# Fitting a minibinder to a DUF29 protein

How does a small protein hold on to a surface where hydrophobic and charged side chains lie side by side? Burying nonpolar groups is favorable, but covering a charge strips away its water, a cost that a polar partner must repay. A largely helical site on the DUF29 domain-containing protein from Gloeothece poses this problem.

Target sequence: MQTYDGDFYQWTVEQAQALRQRDLDSLDWDNLIEEIESLGKSDYARVSSKVMRIIQHKLKIDYVAIPECIKHWQHEIKVWQKDIKRQISPSMIRKLLVDLDELFLDAKDLVLDEYDVELPQECPYSLDELVSSEKR

Starting binder sequence: NSFYFNFGDDDDSIAALIFRSLLSDFSPNPKYRDQLQPYLDELEKNNGALSRESFDKFMKLSRKFVKEEAQ

All structures and binding effects described here come from computational prediction, not from experiment.

The 71-residue binder starts out using mainly its first and third helices. On helix 1, Leu17, Ile18, Ser21 and Leu22 cover a patch formed by target Pro90, Ile93 and Leu97, while Asp25 and Phe26 lie against target Arg94. On helix 3, Val66 meets target Leu97 and Val98, Arg63 and Lys67 form salt bridges with target Asp101, and Glu69 pairs with target Arg94. Each step mutates the best design so far, and only improvements are carried forward.

## Step 1: A15W

A15W is probably a neutral change for predicted binding. Binder Ala15, on helix 1, has no stable contact with the target, whereas tryptophan reaches target Glu134. Meanwhile binder Ile14 leaves target Lys85, and binder Ser21 loses its hydrogen bond to the backbone of target Pro90. The gain and the losses may cancel, and the mutation is not kept.

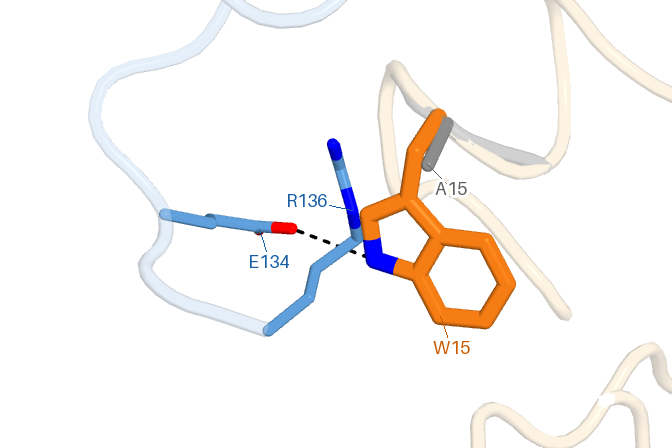
A15W near target Glu134 and Arg136, with the old side chain in gray, the new one in orange and target residues in blue. In every panel, a dashed line is a polar contact in that particular model; a bond that most other predictions lack is treated as absent in the text.

## Step 2: S13D and L22M

Against the target, the S13D/L22M form is predicted to perform worse than the best design so far. Both positions are on binder helix 1. Ser13 hydrogen-bonds to target Arg136, but aspartate finds no lasting partner. Leu22 spans target Ile93, Arg94 and Leu97; methionine gives up Ile93, and neighboring contacts rearrange. Branched leucine may fit this patch better than a flexible, unbranched chain, but either mutation could be responsible. Both are dropped.

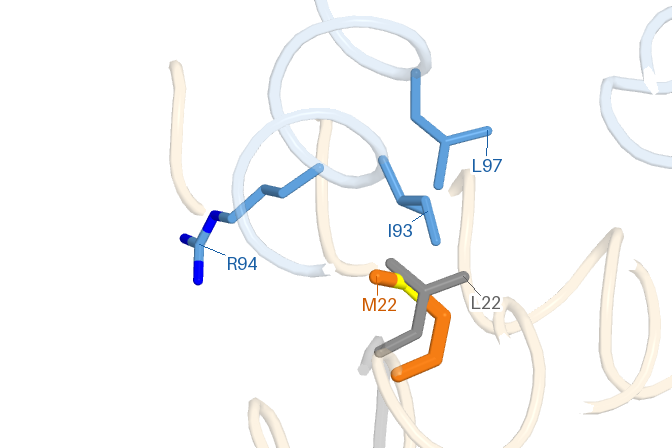
L22M with target Ile93, Arg94 and Leu97.

## Step 3: A15R and S62A

The A15R/S62A variant is expected to bind more strongly than the best design so far. Where alanine reaches nothing, binder Arg15 forms salt bridges with target Asp128 and Glu134 and a hydrogen bond to the Glu134 backbone, although it also approaches the positive target Arg136. Binder Asp10 gains a salt bridge to target Lys85, and binder Asp11 a hydrogen bond to target Ser133, while binder Phe3 leaves Arg136.

On helix 3, position 62 only grazes target Leu97 as either serine or alanine, though alanine generally favors a helix more. Charge pairing by Arg15 is an attractive explanation, but this step cannot separate the mutations. Both are carried forward.

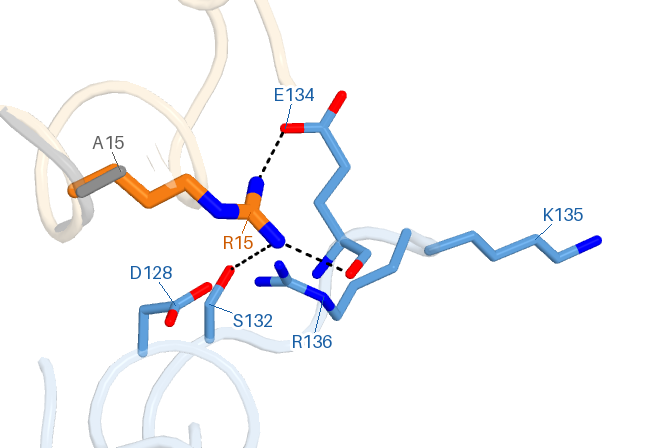
A15R with target Asp128, Ser132, Glu134, Lys135 and Arg136.

## Step 4: D56E and A62R

With D56E and A62R, predicted binding moves sharply downward. Beforehand, on binder helix 3, Asp56 pairs with target Arg136 while lying near the like-charged target Asp128, and Ala62 just brushes target Leu97. The variant cannot be placed reliably on the target, so its contacts are unknown. Arginine may crowd the interface, or the longer glutamate may upset the local balance of charges. Neither is retained.

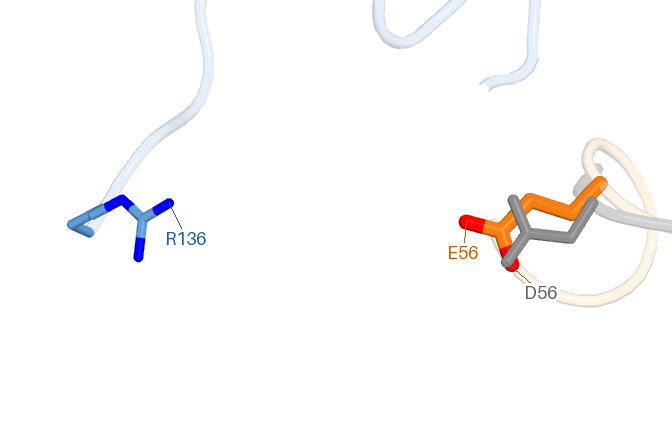
D56E with target Arg136.

## Step 5: D34K

Between the best design so far and the D34K variant, neither is predicted to be the better binder. Position 34, on binder helix 2, makes no consistent target contact with either charge, which may explain the tolerance. The recently gained contacts of binder Asp10 with target Lys85 and binder Asp11 with target Ser133 disappear, suggesting that they contribute little. Asp34 stays.

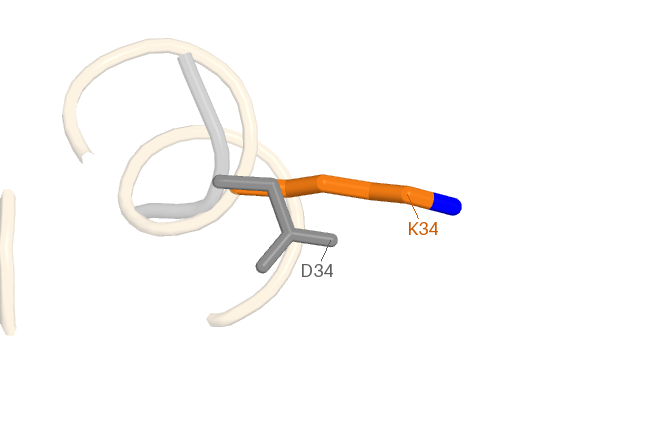
D34K, with no target residue close enough to draw.

## Step 6: F26L

F26L reads as a probably neutral mutation in the predictions. Phe26, on binder helix 1, rests against target Arg94. The smaller leucine hardly reaches it, and binder Leu22 also loses touch with that arginine. Aromatic rings often interact well with arginine, yet this ring appears dispensable, at least when a hydrophobic residue replaces it. With no gain, Phe26 remains.

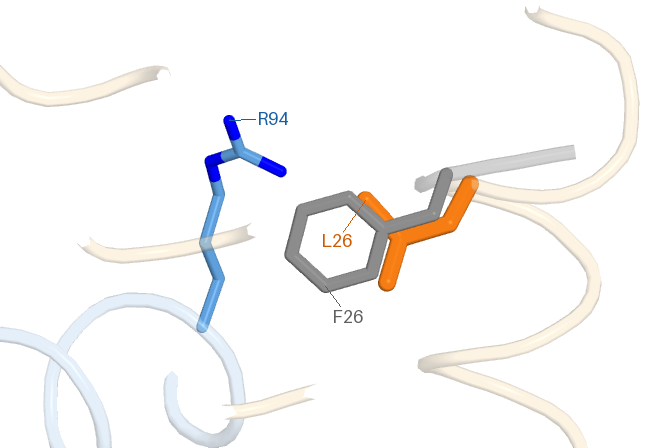
F26L with target Arg94.

## Step 7: V66M

The V66M form is modelled as performing far worse against the target than the best design so far. Val66, on binder helix 3, sits against target Leu97 and Val98. Methionine keeps these neighbors and extends to target Arg94. Around that arginine, binder Leu22 loses contact and binder Asp25 switches from packing to a salt bridge. Binder Lys67 also loses its salt bridge to target Asp101.

The longer side chain plausibly disturbs an already close fit: reaching more of the target need not help. Val66 is retained.

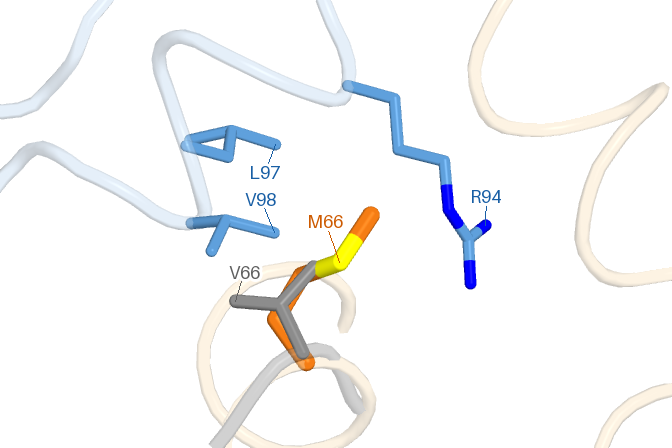
V66M with target Arg94, Leu97 and Val98.

## Step 8: F26M and R63V

We expect the F26M/R63V variant to show weaker binding than the best design so far. Methionine at binder position 26 loses the contact with target Arg94. On helix 3, Arg63 both lies against target Leu100 and pairs with target Asp101, whereas valine only skims target Leu97. Binder Phe65 picks up a contact with Arg94.

Arginine's long hydrocarbon stem and charged tip suit this mixed surface, and short, neutral valine cannot replace them. Since F26L is tolerated, R63V is the likelier cause, though it is not tested alone. Both are discarded.

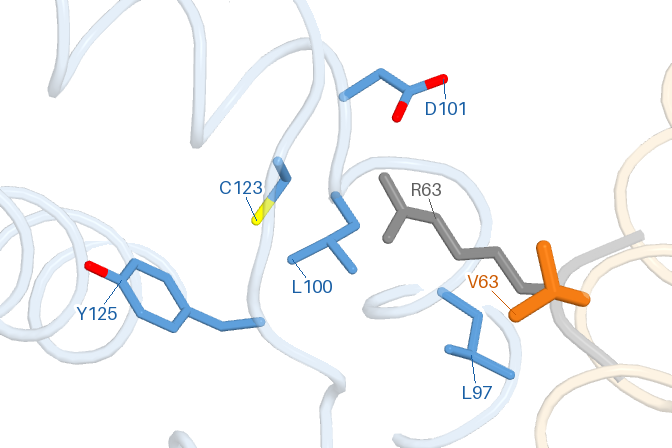
R63V with target Leu97, Leu100, Asp101, Cys123 and Tyr125.

## Step 9: L40A

For L40A, the direction of predicted binding is upward. Neither leucine nor alanine at this position on binder helix 2 holds a target contact. Elsewhere, binder Asp10 stops packing against target Lys85, and binder Asp11 loses hydrogen bonds to target Ser133 and the Glu134 backbone. The contacts do not explain the improvement; a smaller side chain might let the binder's helices settle differently. L40A joins A15R and S62A in the best design so far.

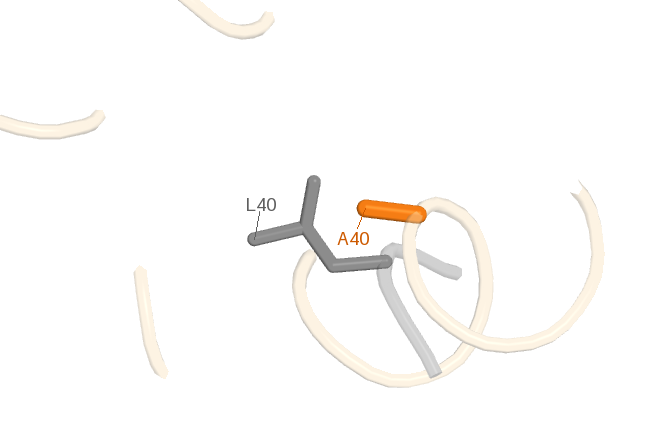
L40A, with no target residue near enough to show.

## Step 10: D11W

Of the D11W variant and the best design so far, neither comes out ahead in computed binding. Asp11, in a binder loop, now has no persistent target partner, and tryptophan finds none either. Binder Arg52 gains a hydrogen bond to the backbone of target Lys135, without evident benefit. A large ring presumably offers little unless it has a surface to cover. Asp11 is kept.

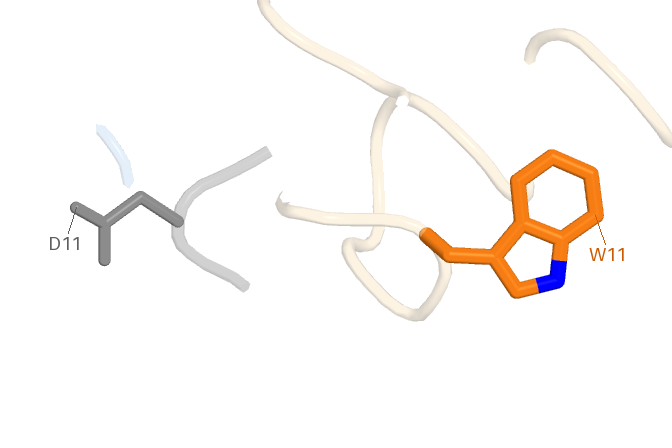
D11W, with the old binder laid onto the new pose and no target residue within drawing range.

## Step 11: S13D

S13D, now on its own, probably makes a worse binder according to the prediction. In this design binder Ser13 lightly touches target Lys85. Aspartate forms no stable contact, despite that nearby positive charge. One possible reason is that a carboxylate at the edge of the interface loses some water without gaining a partner. The result suggests that S13D contributes to the decline in step 2, though it does not clear L22M. Ser13 stays.

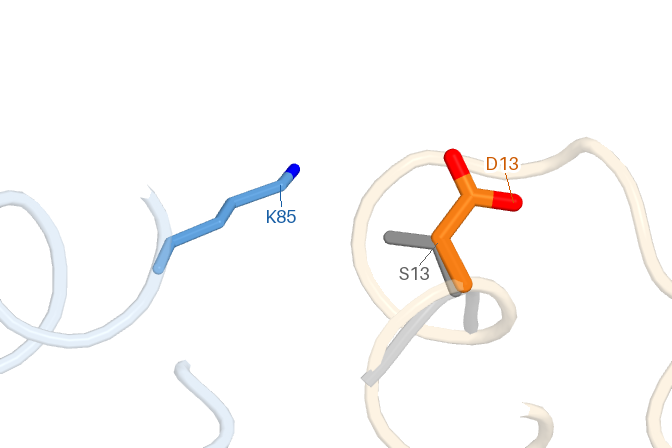
S13D with target Lys85.

## Step 12: D25Q and F26Q

Against the target, the D25Q/F26Q form is predicted to fare far worse than the best design so far. Binder Asp25 and Phe26 both lie against target Arg94, and with glutamines there the model finds no dependable binding arrangement. Removing a negative charge and a hydrophobic ring together may leave that arginine without suitable surroundings. The pair is rejected.

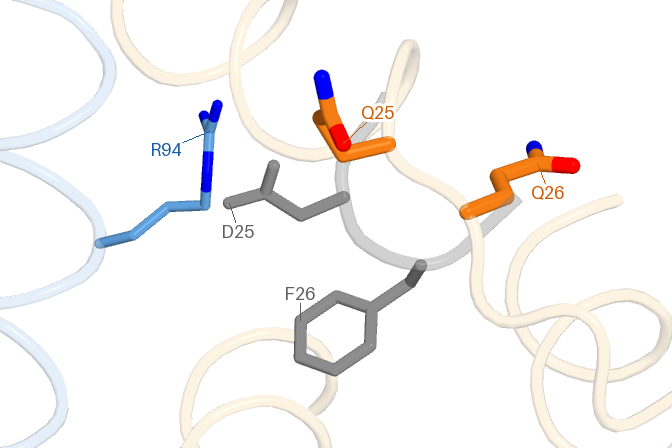
D25Q and F26Q with target Arg94.

## Step 13: F5H

The F5H variant is expected to bind on a par with the best design so far. Phe5, on binder strand 1, touches target Arg136 in the starting design but no longer does so consistently. The more polar histidine ring also stays clear of the target, so there is presumably little to gain or lose. Phe5 remains.

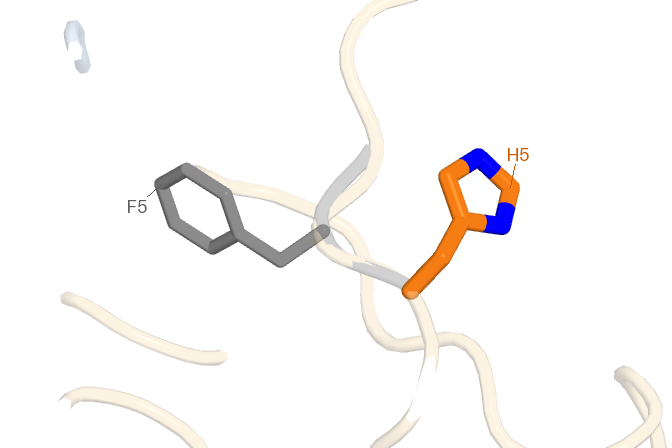
F5H, with the old binder laid onto the new pose and no target residue close enough to draw.

## Step 14: D25A

D25A sends predicted binding steeply downward. Binder Asp25 rests against target Arg94, and trimming it to alanine leaves no trustworthy model of the complex. This single mutation isolates position 25 and suggests that D25Q could account for much of step 12.

Both replacements remove a negative charge beside the arginine, so charge may matter along with shape. A salt bridge here is no guarantee, however, since the V66M variant has one. Asp25 is retained.

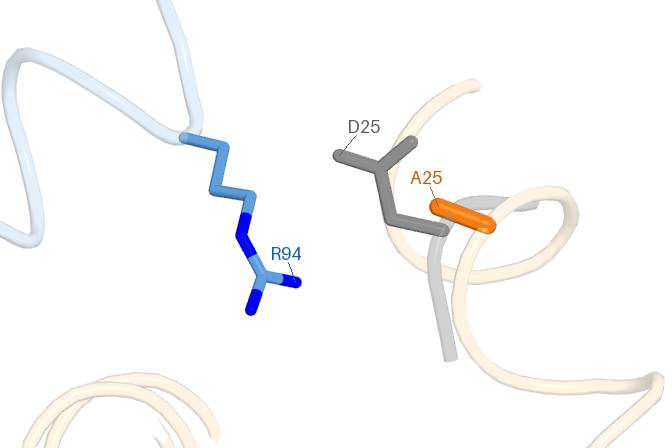
D25A with target Arg94, the variant laid onto the earlier design's pose.

## Step 15: N6D

Comparing the N6D variant with the best design so far, the prediction favors neither. On binder strand 1, neither asparagine nor aspartate engages the target. The mutation adds a charge while nearly preserving shape, apparently where the interface is indifferent to it. It is not carried forward.

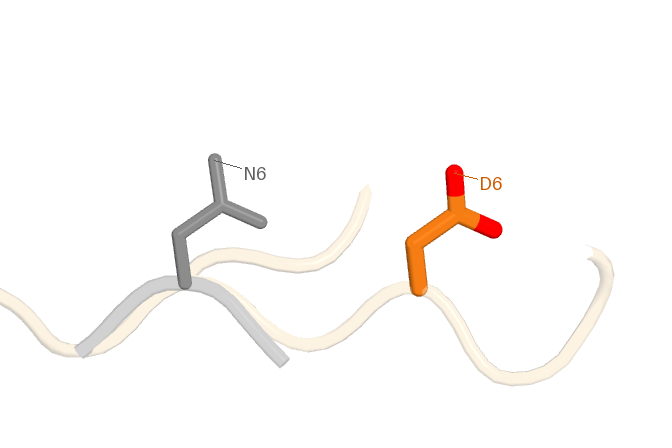
N6D, with the old binder laid onto the new pose and no target residue near enough to show.

## Step 16: D11R and A62L

D11R with A62L probably gives a far worse binder, as modelled. Beforehand, binder Asp11 has no regular target contact and binder Ala62 just reaches target Leu97; afterward, the binder's placement is too uncertain to assign contacts. Position 11 tolerates tryptophan, while both variants with a large residue at 62 do very poorly. Crowding at 62 is therefore a reasonable inference, although each of those variants carries another mutation. Both changes are dropped.

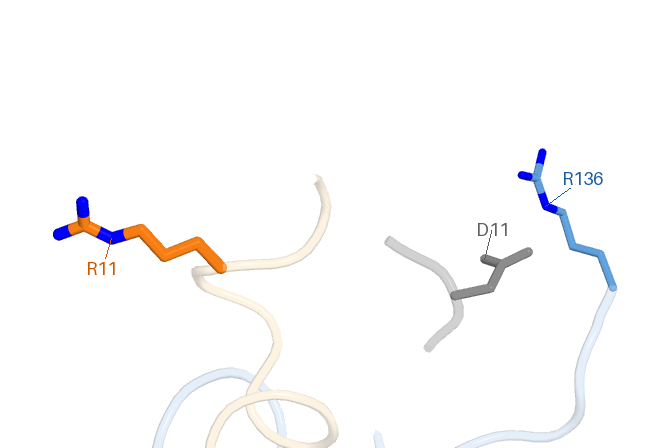
D11R with target Arg136, the variant laid onto the earlier design's pose.

## The resulting design and what the target favors

The best design overall comes from step 9 and carries A15R, L40A and S62A. It is predicted to bind far better than the starting design, with a confidently modelled interface.

Final binder sequence: NSFYFNFGDDDDSIRALIFRSLLSDFSPNPKYRDQLQPYADELEKNNGALSRESFDKFMKLARKFVKEEAQ

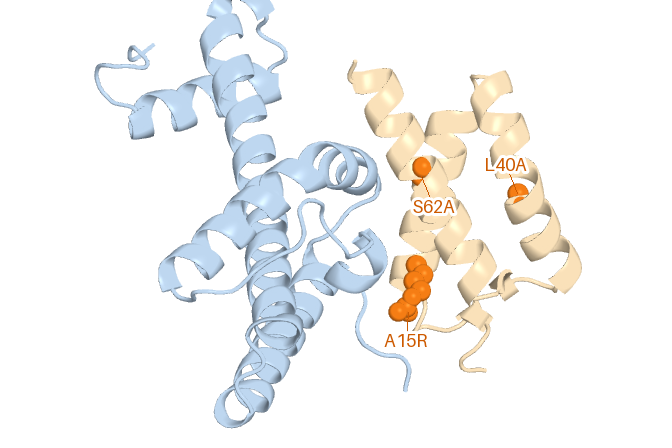
The final complex, with the target in pale blue, the binder in pale orange and the side chains that differ from the start as orange spheres.

The predictions favor a closely fitted, mostly nonpolar center. Binder Leu17, Ile18, Ser21 and Leu22 cover target Pro90, Ile93 and Leu97, binder Ile14 meets target Lys85 and Val131, and a compact valine at binder position 66 fits target Leu97 and Val98.

Around this center they favor complementary charges. Target Arg94 is met by binder Asp25, the clearest single requirement there, along with Glu69 and a hydrophobic residue at 26, either phenylalanine or leucine. Target Asp101 pairs with the long, positive binder Arg63 and Lys67. Target Asp128 pairs with binder Arg15, which is favored together with alanine at 62. Away from the interface, alanine at binder position 40 helps for reasons the contacts do not reveal.

In the binder, the predictions argue against removing Asp25, lengthening Val66 to methionine or placing aspartate at 13. Less certainly, because the evidence comes from paired mutations, they also favor keeping position 62 small and leaving Arg63 in place.